Client: The target is a surface-adhesin protein E-like domain-containing protein from Betaproteobacteria: MPTNAPNVVYAIDFDSLERQGDVVRFRDKLTYRVPDRTDSASGRLIKEKHMRRVMQCDRHMQGLLSGALYSDDGHMIEQVSFNAEQLVMSAIPAGSLAEFELNLVCSQPAKATPSANSAQP

The starting nanobody, numbered sequentially, is: EVQLQASGGGLVQAGGSLRLSCAASGSGVRIGFSAWYRQSPGKERELVAKSVSGIPTYADSVKGRFTISNDAAKNTVDLQMNSLKPEDTAVYYCNALLVWRRGGYVFLQDVWGQGTQVTVSS

Computed backbone of the complex, before any changes:
Amino acid sequence: MPTNAPNVVYAIDFDSLERQGDVVRFRDKLTYRVPDRTDSASGRLIKEKHMRRVMQCDRHMQGLLSGALYSDDGHMIEQVSFNAEQLVMSAIPAGSLAEFELNLVCSQPAKATPSANSAQP
Amino acid sequence: EVQLQASGGGLVQAGGSLRLSCAASGSGVRIGFSAWYRQSPGKERELVAKSVSGIPTYADSVKGRFTISNDAAKNTVDLQMNSLKPEDTAVYYCNALLVWRRGGYVFLQDVWGQGTQVTVSS
């Protein structure tokens, strides 16, 4: 492809946004318009990468909570999830696509909607 | 389906002005962030101006002379270039994050336009 033809499209599922204070969790995905990479174990072309992410709005940090790879025929190639001990938080570089995503998801109003704690007898 | 088209280049005398325009196309598409780069023969492509959420930054060589701005009605990001110097001669490229909504998703795609030649005669 010519160098000016972008291959990658990102999508954020805004219905999945969950904000608790300065932490936001959401699902996003990356789609390769013309898949050219294969998963070495299965030999399938990788079409989409689906992710669940966490971002720290004030600290400009992000982490991957889970990920799944899908082939162009819709087959799930692989999935992984990370617990709190496995989660790695990384800095979001200034001027990056990730910073733009941070600004999008963090522009949601902070929700003060925790359920009222039930009094236990 | 989403595309960027840069236009507005041309020949101008030193001290003159030009306005470059970078138009986004595609159903429901908006410009998220945008940037203008330039490349002179024998040199690497350099960032000229960048706009992220309406906050501009500029290369030192163009500060005070160039202004990046958005025109929401035309779905463009523009580069107003004033007090042009022969050193500003280059091919100018726009780059933008294009943003659109479909099915509960916000889609993001980093796109480059074709170059437009700016030539500043002394």

Consultant: All structures and outcomes here are computed, not measured by experiment.

Client: Suppose serine 53 goes to histidine. What happens to binding?

Consultant: Predicted binding increases, making this the current lead. In CDR2, Ser53 only grazes the target's Asn103. Histidine reaches farther, packing against helix residues Glu99 and Asn103 and hydrogen bonding to Glu99, which probably explains the gain.

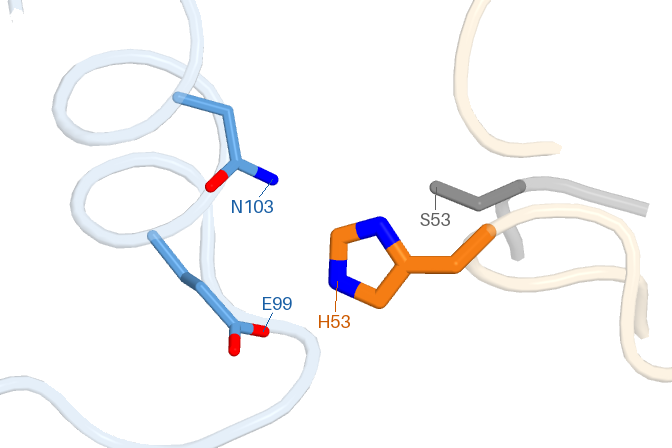
Serine 53 to histidine beside target Glu99 and Asn103, with the old side chain gray, the new orange and the target blue. Dashes in these pictures mark polar contacts in a single prediction; some don't hold up in repeat predictions, and the text doesn't count them.

Client: Would arginine 101 to phenylalanine plus leucine 108 to tryptophan be a gain or a loss?

Consultant: A large predicted loss. Both sit in CDR3. Arg101 hardly meets the target, and phenylalanine finds no stable contact. Trp108 keeps the backbone hydrogen bond to target Tyr10 and adds packing on Tyr10 and Ile12, but loses target Leu97. It may be too bulky between strand and helix, though neither mutation is isolated.

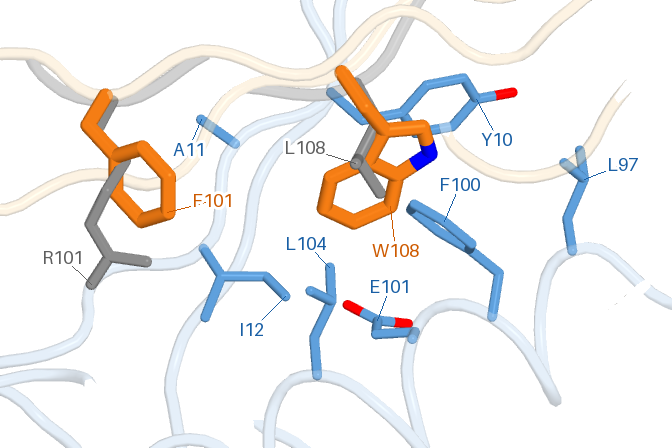
Leucine 108 to tryptophan with arginine 101 to phenylalanine, showing target Tyr10, Ile12 and Phe100.

Client: Is phenylalanine 107 to leucine plus leucine 108 to isoleucine better, worse or the same?

Consultant: Better in the prediction, so both join the current lead. Leu107 touches target Val9 as well as Ala11. Ile108 gives up target Glu101 but keeps Leu97, Phe100, Leu104 and the backbone bond. The pair may fit the hydrophobic surface more neatly.

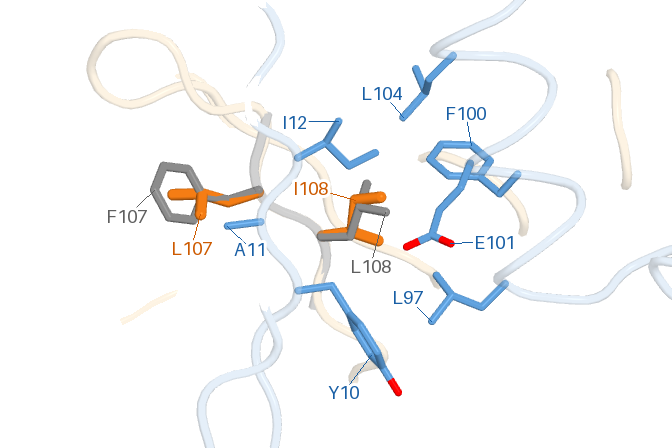
Leucine 108 to isoleucine and phenylalanine 107 to leucine, near target Tyr10, Ala11 and Phe100.

Client: Claim: tyrosine 105 to serine with aspartate 110 to isoleucine beats the current lead. Agree?

Consultant: Disagree; it is predicted to bind worse. Tyr105 in CDR3 covers target Ala11, Ile12 and Asp13, a stretch serine scarcely reaches. Ile110 picks up target Pro2, apparently too little to compensate.

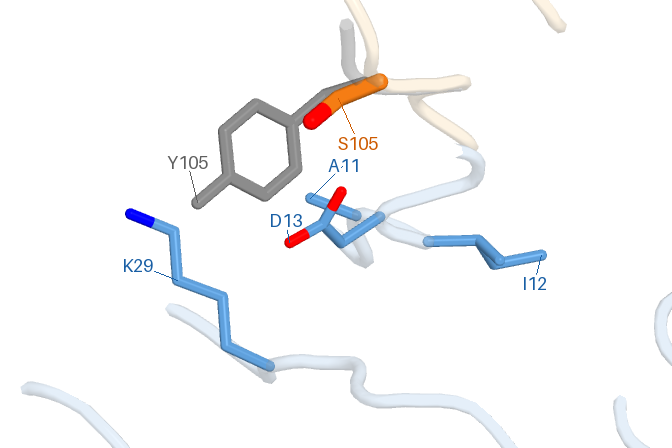
Tyrosine 105 to serine beside target Ala11, Ile12 and Asp13.

Client: What if leucine 97 goes to proline and valine 99 to arginine?

Consultant: Predicted binding falls sharply. Both CDR3 positions still touch target Phe100, and Arg99 adds Leu104, but the binder's Trp100 and Leu107 lose target Val9. Proline may distort the loop, or the charge may suit this greasy patch poorly.

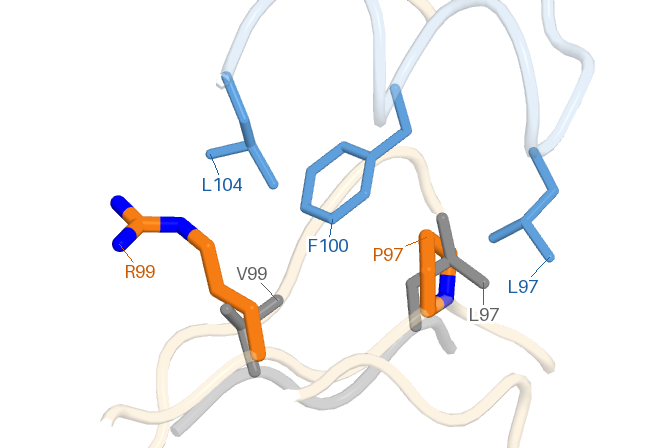
Leucine 97 to proline and valine 99 to arginine, by target Leu97, Phe100 and Leu104.

Client: Is valine 111 to isoleucine a gain or a loss?

Consultant: A predicted loss. Val111, late in CDR3, rests against target Pro6, while the slightly larger isoleucine holds no lasting contact.

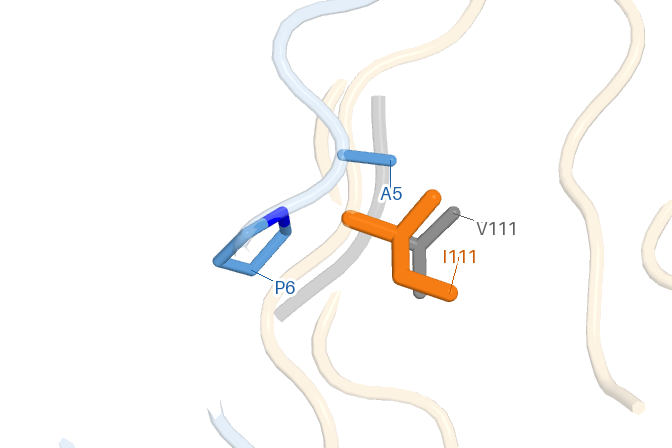
Valine 111 to isoleucine near target Ala5 and Pro6.

Client: How does valine 111 to phenylalanine compare with the current lead?

Consultant: Worse, as modelled. The contact with target Pro6 disappears again, and the binder's Trp100 and Leu107 come off target Val9. This spot seems to have little room beyond valine.

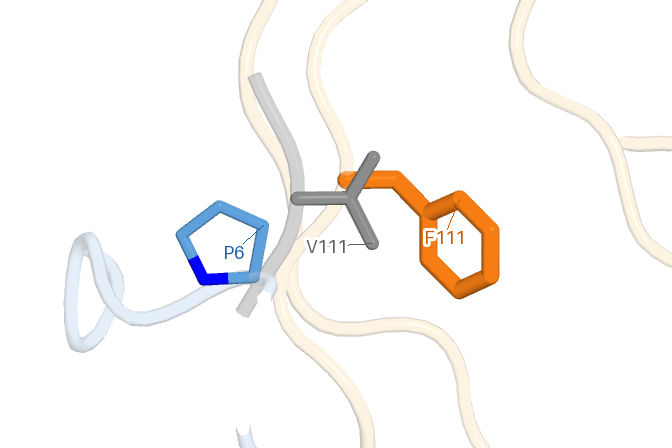
Valine 111 to phenylalanine near target Pro6.

Client: Claim: leucine 107 to alanine makes a better binder. Agree?

Consultant: Disagree; expected binding is weaker. Leucine lies across Val9 and Ala11 on the target strand, and a lone methyl group is probably too short to cover them.

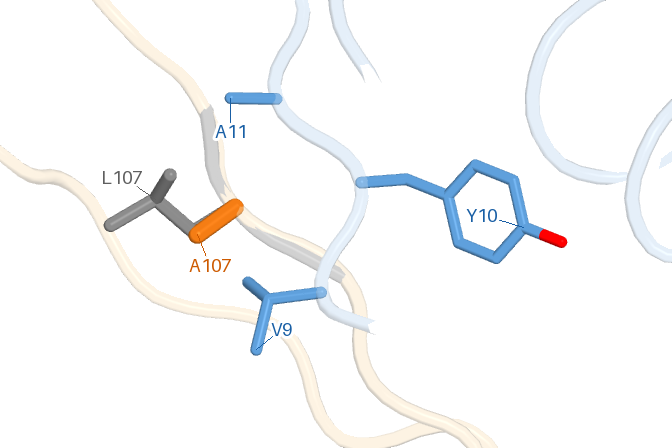
Leucine 107 to alanine opposite target Val9, Tyr10 and Ala11.

Client: Say isoleucine 108 becomes valine. What happens?

Consultant: Predicted binding decreases. The backbone bond to target Tyr10 survives, but with one carbon fewer the side chain keeps Phe100 and loses Leu97 and Leu104 on the target helix. It likely underfills the site.

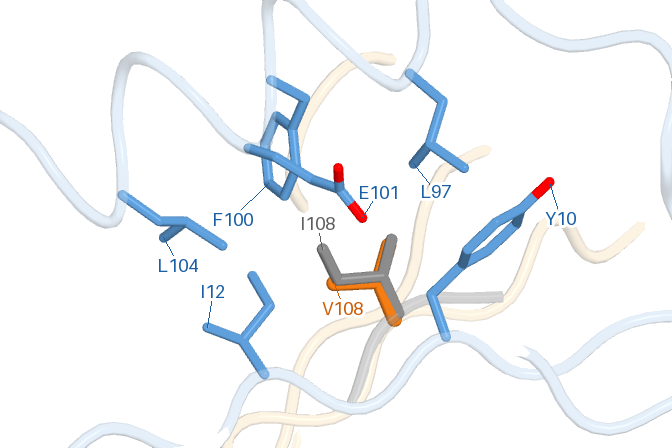
Isoleucine 108 to valine among target Tyr10, Leu97, Phe100 and Leu104.

Client: Would arginine 30 to tyrosine plus isoleucine 108 to glycine be a gain or a loss?

Consultant: A large predicted loss, with no reliable bound arrangement from which to read contacts. Arg30 in CDR1 only brushes target Phe100 and Leu104, whereas Ile108 packs against both. Removing that side chain is the likelier cause, but tyrosine may contribute.

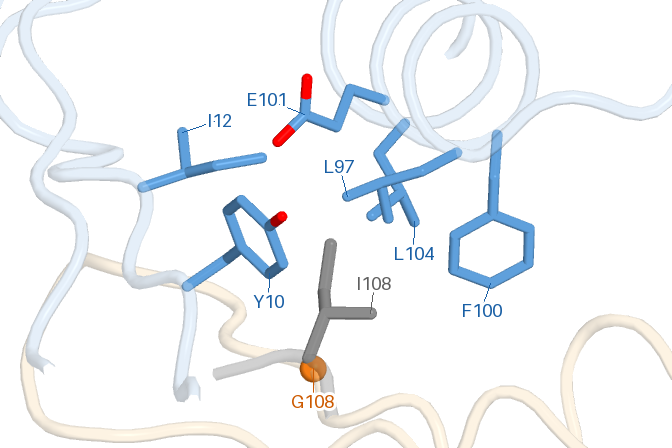
Isoleucine 108 to glycine, overlaid on the earlier pose, with target Leu97, Phe100 and Leu104.

Client: Is valine 106 to asparagine better, worse or the same?

Consultant: Worse, by prediction. Both CDR3 residues form a backbone hydrogen bond with target Ile12 and touch Phe14, so the contacts don't explain it. A polar amide may be less comfortable against that ring.

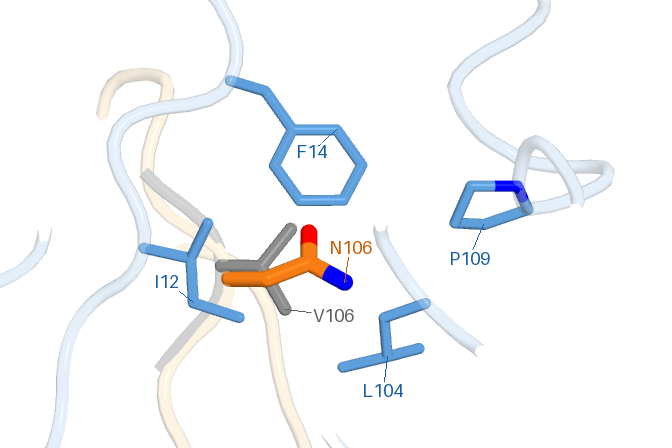
Valine 106 to asparagine beside target Ile12 and Phe14.

Client: Claim: phenylalanine 33 to glutamine improves on the current lead. Agree?

Consultant: Disagree; modelled binding is worse. Phe33 in CDR1 packs against target Gly95 and Phe100. Glutamine trades that for a hydrogen bond to the Gly95 backbone, seemingly a poor exchange.

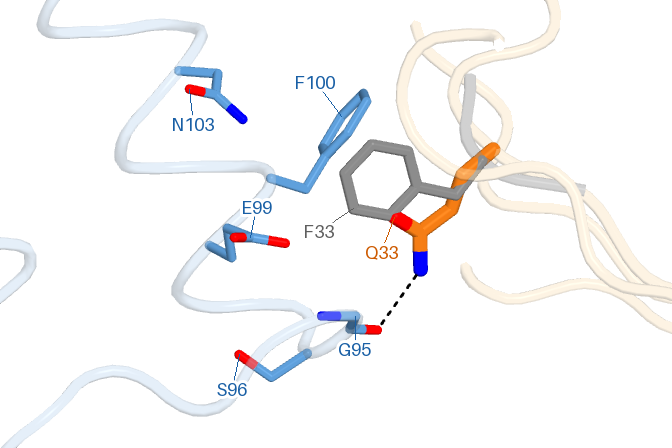
Phenylalanine 33 to glutamine near target Gly95 and Phe100.

Client: What does tyrosine 105 to arginine do to binding?

Consultant: It lowers predicted binding. Arginine keeps target Ile12, loses Ala11 and Asp13, and forms no salt bridge despite the nearby acid. A flat ring appears to cover this strand better.

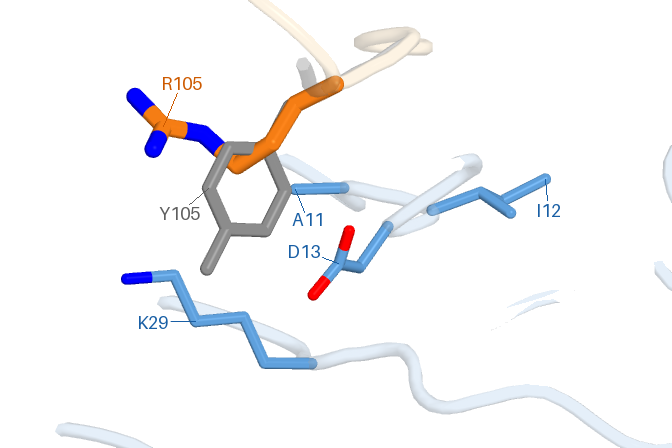
Tyrosine 105 to arginine beside target Ala11, Ile12 and Asp13.

Client: Isoleucine 108 to methionine: gain or loss?

Consultant: A large computed loss. Methionine keeps the backbone bond and adds packing on target Tyr10 and Ile12, yet loses target Leu97, as tryptophan and valine do. Shape seems to matter more here than touching extra residues.

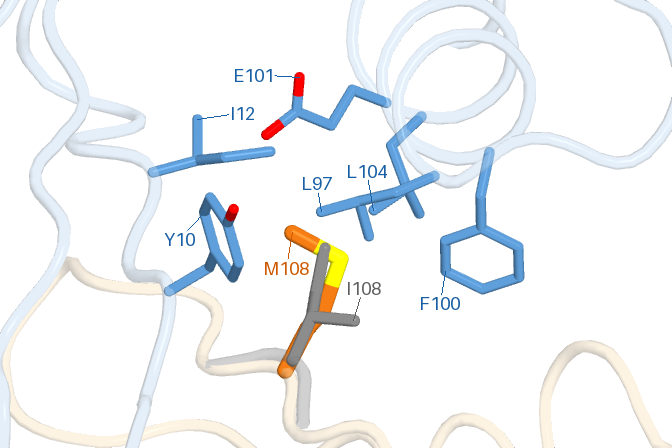
Isoleucine 108 to methionine among target Tyr10, Ile12, Leu97 and Phe100.

Client: Is tyrosine 105 to phenylalanine with aspartate 110 to threonine better, worse or the same?

Consultant: Predicted to be worse. The ring keeps target Ala11 and Asp13 but loses Ile12, while Thr110, like aspartate, only skims the target around Pro6. The missing hydroxyl or the missing charge could be responsible.

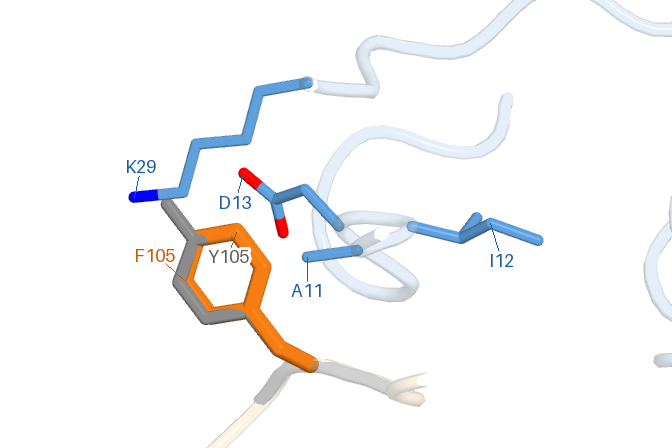
Tyrosine 105 to phenylalanine beside target Ala11, Ile12 and Asp13.

Client: Claim: valine 99 to tryptophan binds better. Agree?

Consultant: Disagree; predicted binding is about equal, so valine stays. Both touch target Phe100, and the extra bulk finds no new partner.

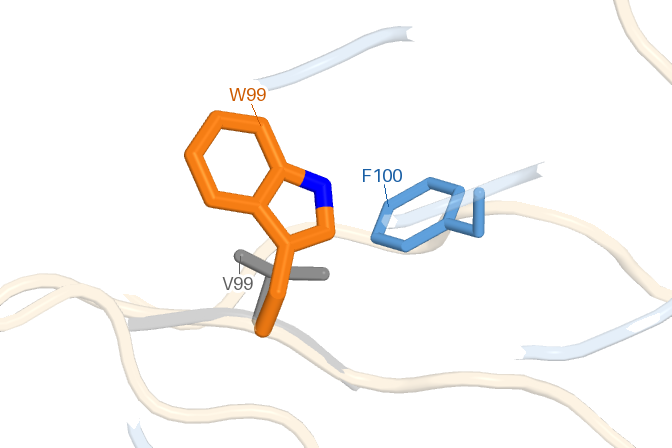
Valine 99 to tryptophan next to target Phe100.

Client: Suppose glycine 104 goes to arginine. What happens?

Consultant: Predicted binding increases, and this becomes the current lead. Gly104 in CDR3 offers only a backbone hydrogen bond to target Phe14. Arginine keeps it, packs against Asp13 and Asp15, and forms a salt bridge with Asp13. Its positive charge plausibly suits this acidic patch.

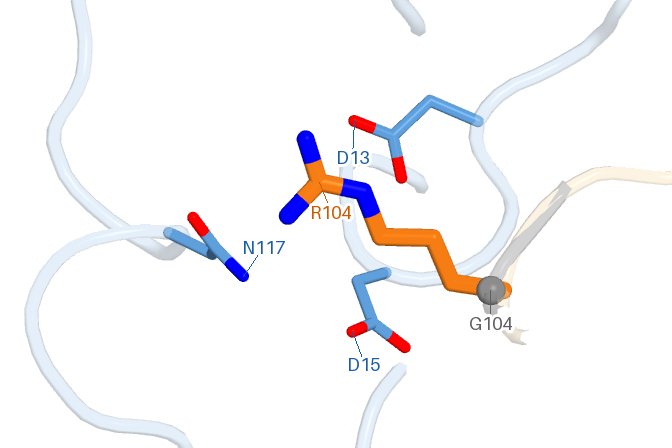
Glycine 104 to arginine beside target Asp13 and Asp15.

Client: Would tyrosine 105 to glycine be a gain or a loss?

Consultant: A large predicted loss. Packing on target Ala11, Asp13 and Lys29 vanishes. The binder's Arg104 also loses its backbone bond to Phe14 and shifts its salt bridge from Asp13 to Asp15, suggesting that tyrosine helps position its neighbor.

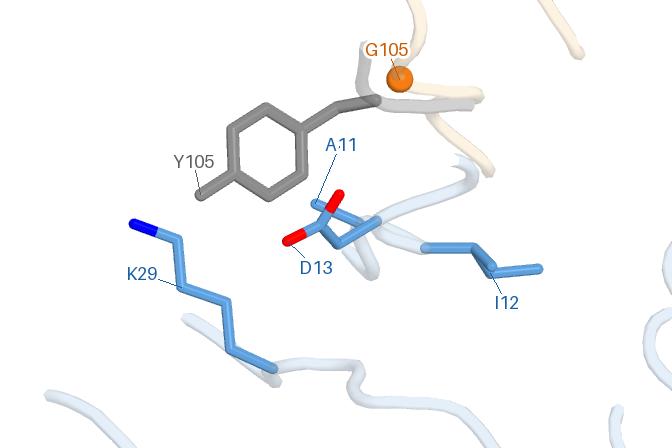
Tyrosine 105 to glycine near target Ala11, Asp13 and Lys29.

Client: Which design is best overall?

Consultant: The one carrying His53, Arg104, Leu107 and Ile108, predicted to bind far better than the start: EVQLQASGGGLVQAGGSLRLSCAASGSGVRIGFSAWYRQSPGKERELVAKSVHGIPTYADSVKGRFTISNDAAKNTVDLQMNSLKPEDTAVYYCNALLVWRRGRYVLIQDVWGQGTQVTVSS

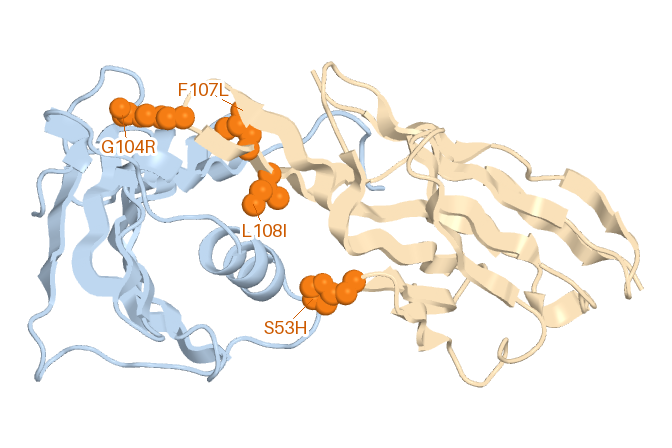
The final complex, target pale blue and binder pale orange, with side chains that differ from the start as orange spheres.

Client: What does this target want from a binder?

Consultant: The predictions favor a CDR3 that runs along the target strand, with binder positions 104, 106 and 108 making backbone bonds to Phe14, Ile12 and Tyr10. Along that stretch they favor arginine at 104 for the acidic patch, tyrosine at 105, nonpolar valine at 106, leucine at 107 and isoleucine at 108. Around target Phe100 they favor hydrophobic packing from the binder's Phe33, Leu97 and Val99, with histidine at 53 hydrogen bonding to the helix, at Asn103 in the final model.

They disfavor shrinking 105, 107 or 108, methionine at 108, enlarging 111, and polar replacements at 33 or 106. A new hydrogen bond or extra contact does not reliably make up for lost hydrophobic fit.